# Side-chain chemistry of a minibinder against a Vibrio MarR family regulator

A protein surface made of a short helix and several loops poses a problem of exchange. Its polar groups are already well served by water, and a binder must replace the interactions it displaces while fitting an irregular shape. Here that surface belongs to a MarR family transcriptional regulator from Vibrio, and the binder is a helical miniprotein of 87 residues.

Target sequence: MAPRNYYTLPEIVFCTYIARFGRSQFDENDISEFSGRSLSSIKMKVQNIASMIDEAGYQASNQVSLLTGRTTGEKGRKTNWDDVCPLLNLGQSELLNKCSELGIKAR

Starting binder: MTKEEVKEEIKNAIMYASIADSEKRAEEIEEVYASEMDKKDLRVARDILKYYIKNPKELSKELEGGDEANLKLNAELLLKIVERRLQ

Backbone model:
């Protein structure tokens, strides 16, 4: 069987931008083109990150549906939180610049 | 739980496991979902999981995507957890 295909730091950064600020600069299709990962996986990841952000008391974009279902384990929904949490301290322009530095094609 | 409710819980468990950052985390997620099912629900879950393992394209369709191999892997992991709890 194939091994797990874990999310890379660039993918997490791009997904976090959408979860926080929406799709005006790029969307999940752009991340899929960047990484080769399926569009539906990326959409699920964005929704999970938005739910983590919301549960942590930060503002998530109203353009992103939150992932439903129960929290799981001691960390609840948190996956990749060590990578996401620091990004919540960046403003929109700062996070967009980070996305651009990592190579995403913006509109 | 109804059969449809068990099915939705199974799909949620697999979906969250598929985006986990480690095998340990994926197992933890699926263990929590299984831990909330009584034996009647676990027997229903077992049958649903066996179907999805044989039909990973259908699971991908119902979750509106996802990598079939990864989804199948996580369905197999959940089946092992469910079968363990039925013993």
């Amino acid at each position: 069987m194939a091994p797990r295909n874990y999310y890379t730091l660039p993918e997490i950064v791009f997904c976090t931008y959408i979860a926080r600020f929406g799709r005006s600069q790029f969307d999940e299709n752009d991340i899929s083109e960047f990484s080769g990962r399926s569009l539906s996986s990326i959409k699920m990841k964005v929704q999970n990150i938005a739910s983590m952000i919301d549960e942590a008391g930060y503002q998530a974009s109203n353009q992103v549906s939150l992932l439903t279902g129960r929290t799981t384990g001691e960390k609840g929904r948190k996956t990749n939180w060590d990578d996401v949490c620091p990004l919540l301290n960046l403003g929109q322009s700062e996070l967009l610049n980070k996305c651009s530095e990592l190579g995403i094609k913006a509109r | 739980m109804t059969k449809e409710e068990v099915k939705e819980e199974i799909k949620n468990a697999i979906m969250y496991a598929s985006i986990a950052d480690s095998e340990k985390r994926a197992e933890e997620i699926e263990e929590v979902y299984a831990s909330e099912m009584d034996k009647k629900d676990l027997r229903v879950a077992r049958d649903i999981l066996k179907y999805y393992i044989k039909n990973p394209k259908e699971l991908s369709k119902e979750l509106e995507g996802g990598d079939e191999a990864n989804l199948k892997l996580n369905a197999e992991l959940l089946l092992k957890i469910v079968e363990r709890r039925l013993q």

All structures and outcomes below are computed predictions, plausible but untested by experiment. Each mutant is compared with its parent, the best design so far. The starting binder has no reliable placement on the target, so its residues have no assignable contacts.

## S22F

Binder Ser22, in the loop between helices 1 and 2, becomes a bulky phenylalanine. Predicted binding by this mutant trails that of the parent. Its placement remains uncertain, but an aromatic ring may be costly on a loop that offers it no shelter from water.

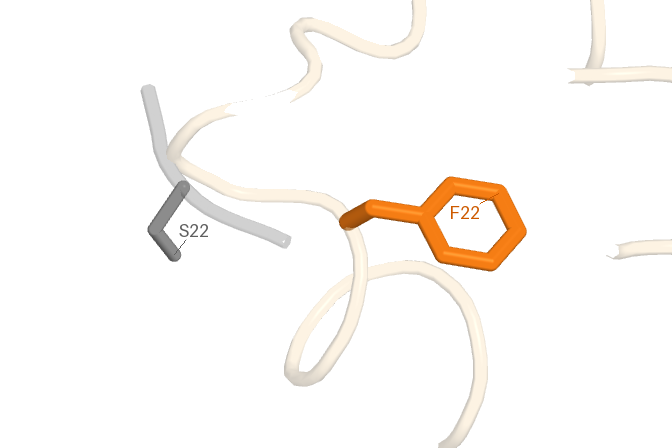
S22F, with the parent overlaid on the new pose, the old side chain gray and the new one orange; target residues, blue in close-ups, are too distant to appear. Throughout, dashed lines are the polar contacts of just the one model drawn; a bond that most other predictions lack is treated as absent in the text.

## S22L

The same loop serine becomes leucine, which is hydrophobic without being aromatic. According to the model, S22L likely diminishes binding. Again no dependable pose emerges. Both changes together suggest that this loop prefers a small or polar residue, and Ser22 stays.

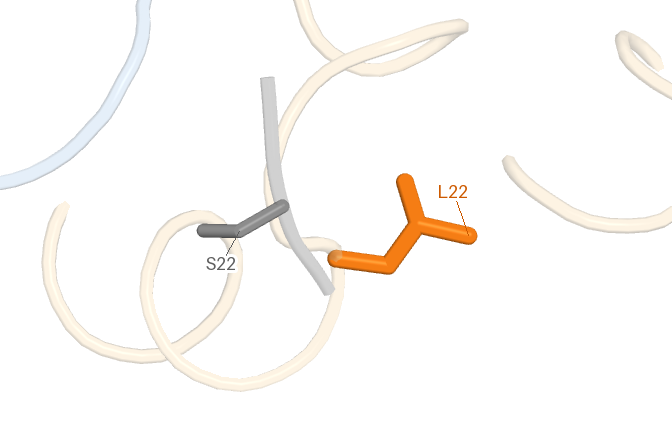
S22L, with the parent overlaid on the new pose and no target residue near enough to draw.

## E64P

Binder Glu64, in a later loop, becomes proline. The mutant's engagement with the target likely fades. Proline removes a negative charge and restricts the backbone, and without a settled pose these effects cannot be separated.

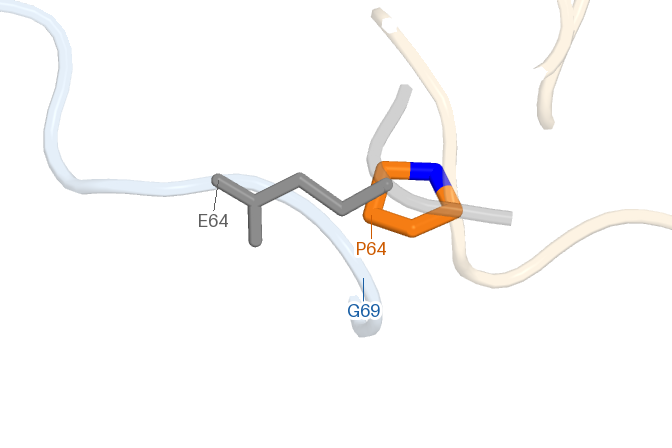
E64P near target Gly69, with the parent overlaid on the new pose.

## E28R

Arginine replaces Glu28 in binder helix 2, reversing its charge. With E28R, the modelled complex seems more loosely bound. No contacts can be trusted, though the result suggests that an acid is useful here.

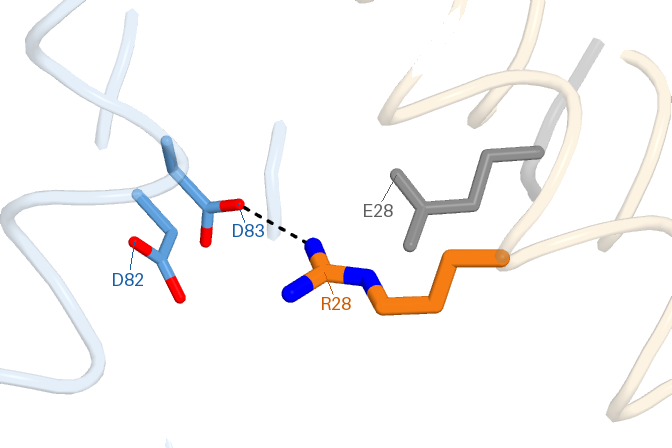
E28R with target Asp82 and Asp83, the parent superimposed on the new pose.

## R25W

Binder Arg25, also in helix 2, trades its positive charge for tryptophan's broad ring system. Computed binding falls behind that of the parent. The placement is still unresolved, so the cause is unclear; removing this charge in favor of aromatic bulk does not appear to help.

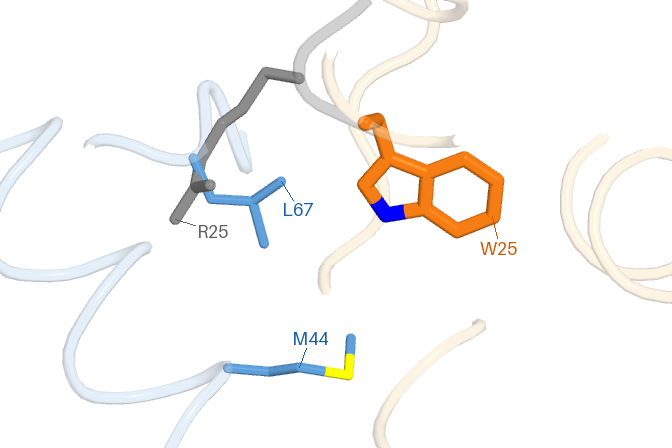
R25W with target Met44 and Leu67, the parent superimposed on the new pose.

## E28T

Binder Glu28 now becomes neutral threonine. The model indicates that this change likely weakens binding, and it gives no reliable pose. Threonine's branching suits helices poorly, but helix-friendly arginine also loses ground, so the missing acid is the simpler shared explanation.

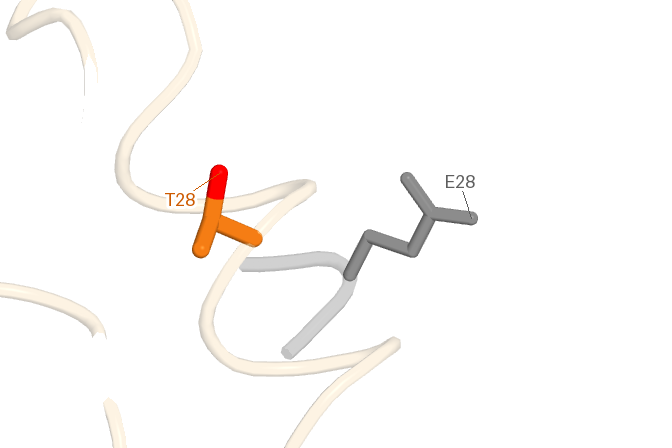
E28T, with the parent overlaid on the new pose and no target residue within drawing range.

## Y33I

Tyr33 in binder helix 2 becomes isoleucine, giving up its ring and hydroxyl group. Engagement with the target is predicted to weaken. The mutant has no settled position, so contacts cannot explain the loss.

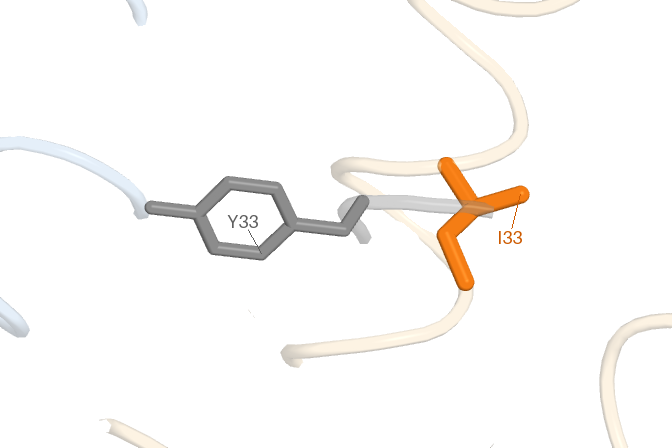
Y33I, with the parent overlaid on the new pose and no target residue close enough to show.

## E23G

Binder Glu23, at the start of helix 2, loses its side chain to become glycine. The modelled complex seems about as tightly bound as before. Gly23 grazes target Tyr6, apparently too lightly to give an advantage, and the parent keeps its glutamate.

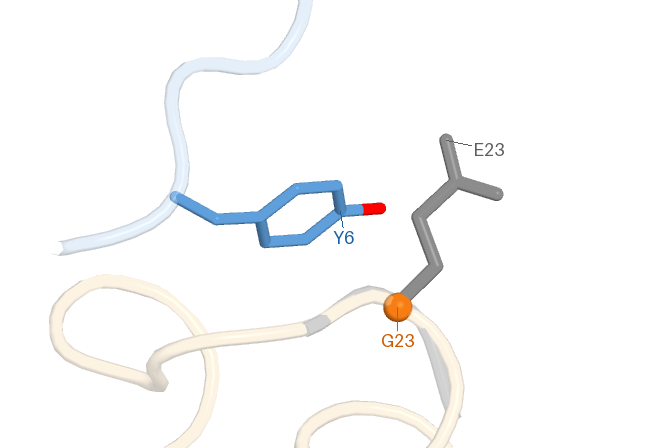
E23G beside target Tyr6, with the parent overlaid on the new pose.

## L77A

Leu77 in binder helix 5 is shortened to alanine. Predicted binding lags behind the parent's, and the placement is uncertain. Alanine is comfortable in helices, so lost hydrophobic bulk is a likelier cause than a disturbed backbone.

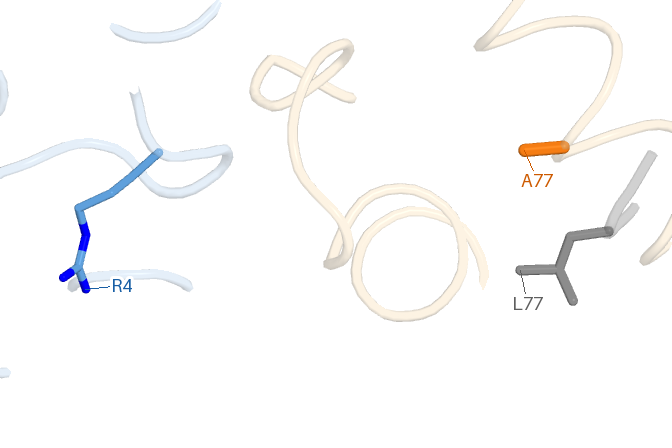
L77A with target Arg4.

## E23M

Binder Glu23 becomes methionine, similarly long but uncharged. From what the model says, E23M likely reduces binding. No trustworthy pose results. Since glycine is tolerated here, lost charge alone is an inadequate explanation; a long hydrophobic side chain may itself be unwelcome.

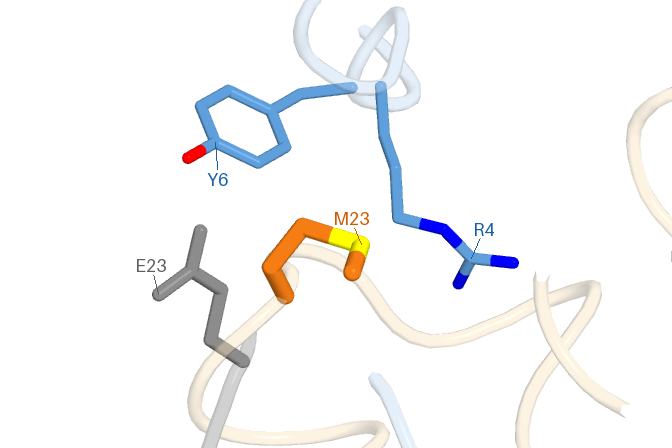
E23M with target Arg4 and Tyr6.

## M15Q

Met15 in binder helix 1 becomes glutamine, exchanging a thioether for a polar amide. The mutant's hold on the target is expected to slacken. Its contacts are undetermined, but the two residues are close in size, which suggests that nonpolar character matters here.

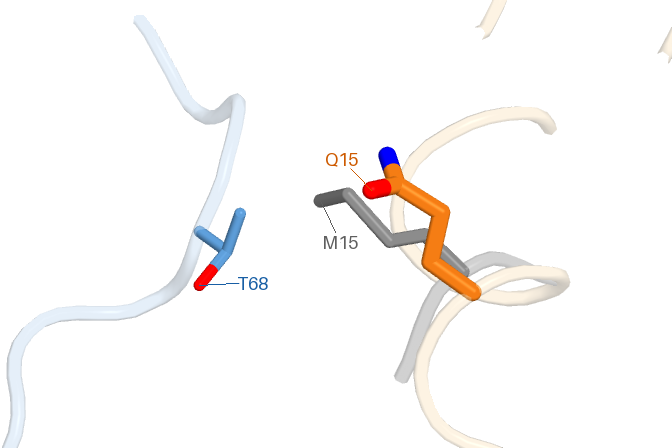
M15Q near target Thr68, with the parent overlaid on the new pose.

## A26E

Ala26 in binder helix 2 grows into a charged glutamate. With this change, the computed complex appears less tightly bound. The position may have room only for a small residue, although there is no dependable pose against which to check that idea.

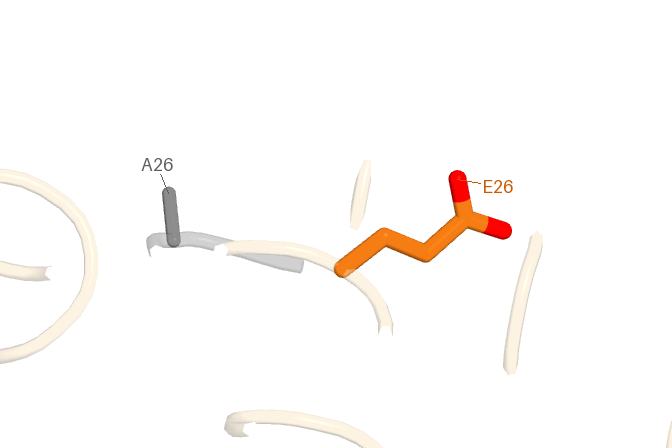
A26E, with the parent overlaid on the new pose and no target residue near enough to appear.

## L77P

Binder Leu77 now becomes proline. Binding is predicted to fall short of the parent's, and the placement stays unresolved. Like alanine, proline lacks leucine's reach, and it may also distort helix 5 because it cannot donate a backbone hydrogen bond. The starting binder remains the parent.

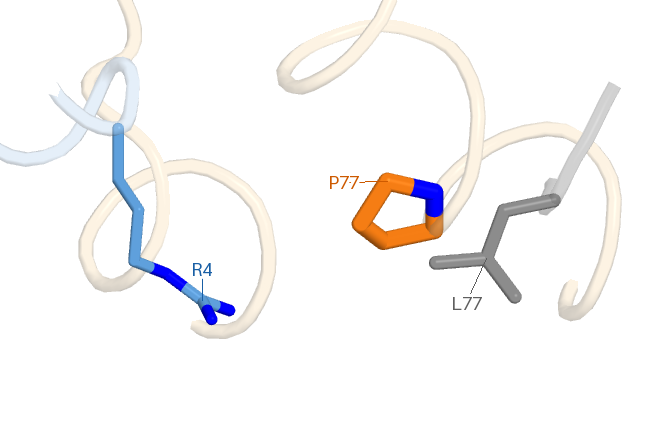
L77P with target Arg4.

## Y16W

Tyr16 in binder helix 1 becomes tryptophan, exchanging a phenol for a larger indole. According to the model, Y16W likely enhances binding, and this mutant becomes the parent.

The binder now takes a defined position. Trp16 rests against target Leu67, Thr71 and Arg77 and forms a hydrogen bond to the backbone of target Arg70. An indole combines a broad face with a hydrogen-bond donor, which plausibly suits a loop presenting both side-chain carbon and exposed backbone.

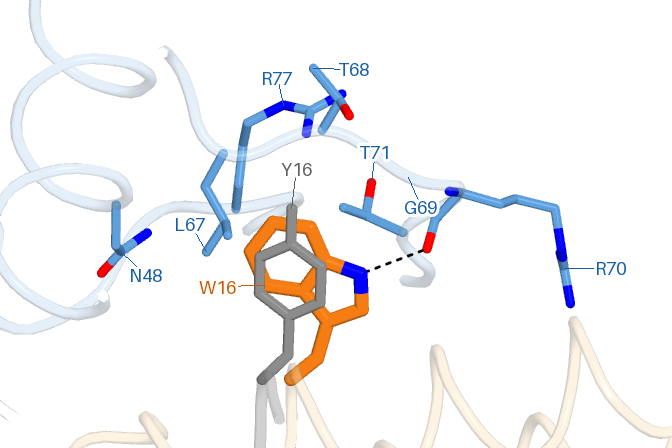
Y16W among target Asn48, Leu67, Thr68, Gly69, Arg70, Thr71 and Arg77.

## V32A

In the Y16W parent, Val32 of binder helix 2 lies against target Thr72. Alanine trims away two methyl groups. The mutant's predicted engagement fades, and its placement becomes uncertain. Valine may help steady this parent's pose through its small packing contact, and it is retained.

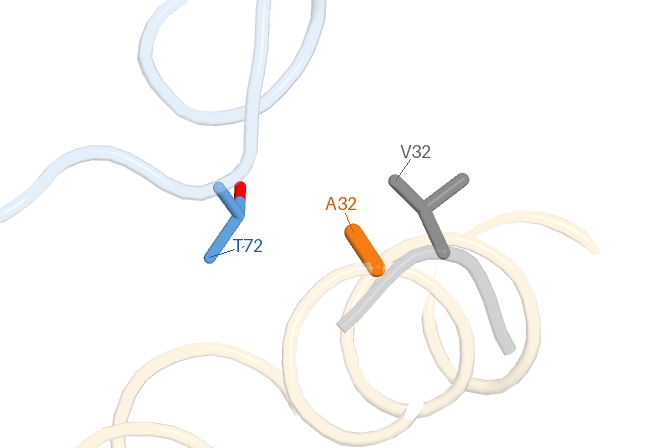
V32A with target Thr72.

## E36K

Glu36 in binder helix 2 forms a salt bridge with target Arg70, and lysine reverses its charge. With E36K, the modelled complex seems more tightly bound, making Y16W+E36K the parent.

Lys36 has no persistent partner on the target, but the binder shifts. Binder Met15 leaves target Leu67 and meets Ser40, binder Trp16 gains target Met44 while losing Arg77, and binder Ser18 gains a hydrogen bond to target Ser41. Binder Arg25 loses its hydrogen bond to the backbone of target Thr72. The benefit probably comes from this reseating of helix 1: a salt bridge can look favorable locally while belonging to a poorer overall arrangement.

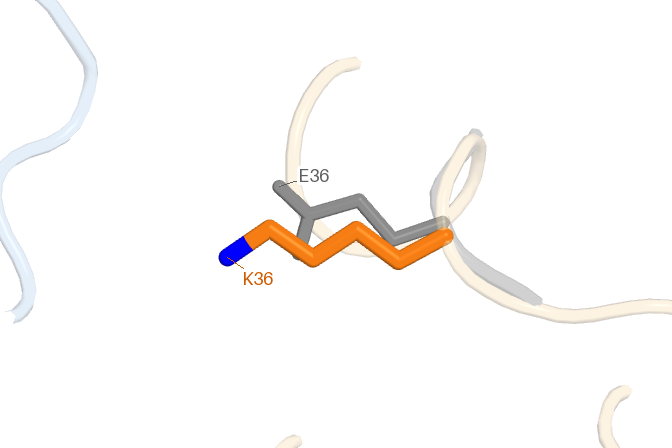
E36K, with the parent overlaid on the new pose and no target residue close enough to draw.

## R25E

Binder Arg25, now without a lasting target contact, becomes glutamate. Predicted binding by this mutant far surpasses that of the parent, and the change is carried forward.

Glu25 only brushes target Arg77, Lys78 and Thr79. Elsewhere, binder Trp16 gains packing against target Thr68, Gly69 and Arg77, while binder Asn74 loses a hydrogen bond to target Arg4. A reasonable inference is that an acid turns repulsion from this basic loop into attraction, letting Trp16 settle more fully. R25W supplies no such attraction, although it is also made in a different parent.

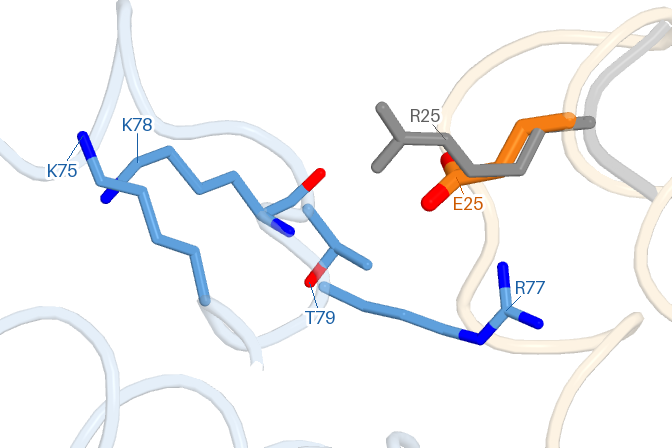
R25E with target Lys75, Arg77, Lys78 and Thr79.

## E28D

In this parent, binder Glu28 forms salt bridges with target Arg70 and Arg77. Aspartate keeps the charge on a shorter side chain. The model suggests that E28D has little or no effect on binding, so Glu28 stays.

Asp28 pairs with target Arg77 but no longer with Arg70. Taken with the arginine and threonine mutants of the starting binder, this suggests that negative charge matters more here than reach.

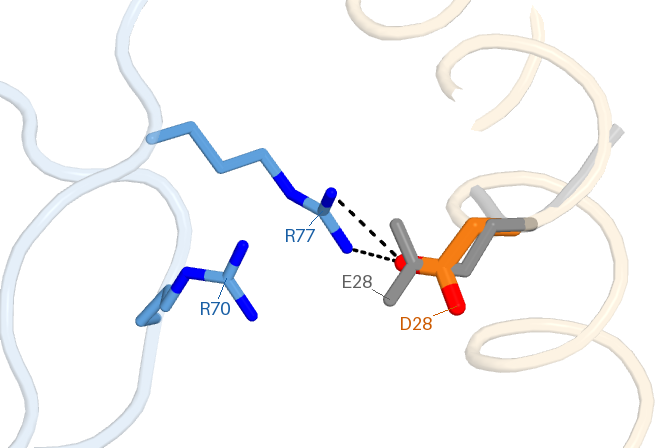
E28D with target Arg70 and Arg77.

## Y16W+R25E+E36K

The best design of the series carries these three changes and is predicted to bind far better than the start, with a confidently modelled interface.

Its sequence: MTKEEVKEEIKNAIMWASIADSEKEAEEIEEVYASKMDKKDLRVARDILKYYIKNPKELSKELEGGDEANLKLNAELLLKIVERRLQ

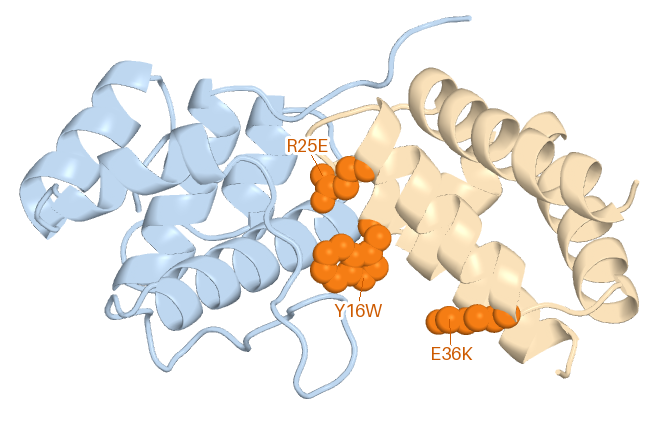
The whole complex, with the target pale blue, the binder pale orange and the side chains changed by Y16W+R25E+E36K as orange spheres.

## What this target asks of a binder

The predictions favor a hydrophobic center on binder helix 1. Met15, Trp16 and Ile19 gather around target Met44. Tryptophan, preferred over tyrosine, also reaches target Asn48, Leu67 through Gly69, and Arg77, while Ile19 lies against target Tyr7, Lys45, Asn48 and Thr79. Beside them, small polar residues supply hydrogen bonds: binder Ser18 to target Ser41, and binder Asp21 to the backbone of target Asn80.

Along helix 2, they favor acids facing the target's basic residues. Binder Glu25 sits near target Arg77 and Lys78, binder Glu28 pairs with target Arg70 and Arg77, and binder Glu23 and Glu30 pair with target Arg4. The preference is local: glycine is tolerated at position 23 in the starting binder, and lysine is favored over glutamate at 36, apparently through its effect on the pose.

Backbone pairing and packing complete the modelled interface. Binder Leu63, Glu64 and Asp67 form main-chain hydrogen bonds with target Ser40, Leu39 and Gly36, respectively, and Glu64 adds a salt bridge to target Lys43. On helix 5, binder Leu73, Leu77 and Lys80 cover the target's amino-terminal segment.

The predictions disfavor proline at binder positions 64 and 77, alanine at 77, large hydrophobic residues at 22, 23 and 25, glutamine at 15, glutamate at 26, isoleucine at 33 and loss of the acid at 28. These cautions come from mutants with uncertain placement, as does the case for keeping Val32, so their structural causes remain tentative. The best-supported preferences are a broad aromatic side chain at 16 and negative charge facing the target loop around Arg77.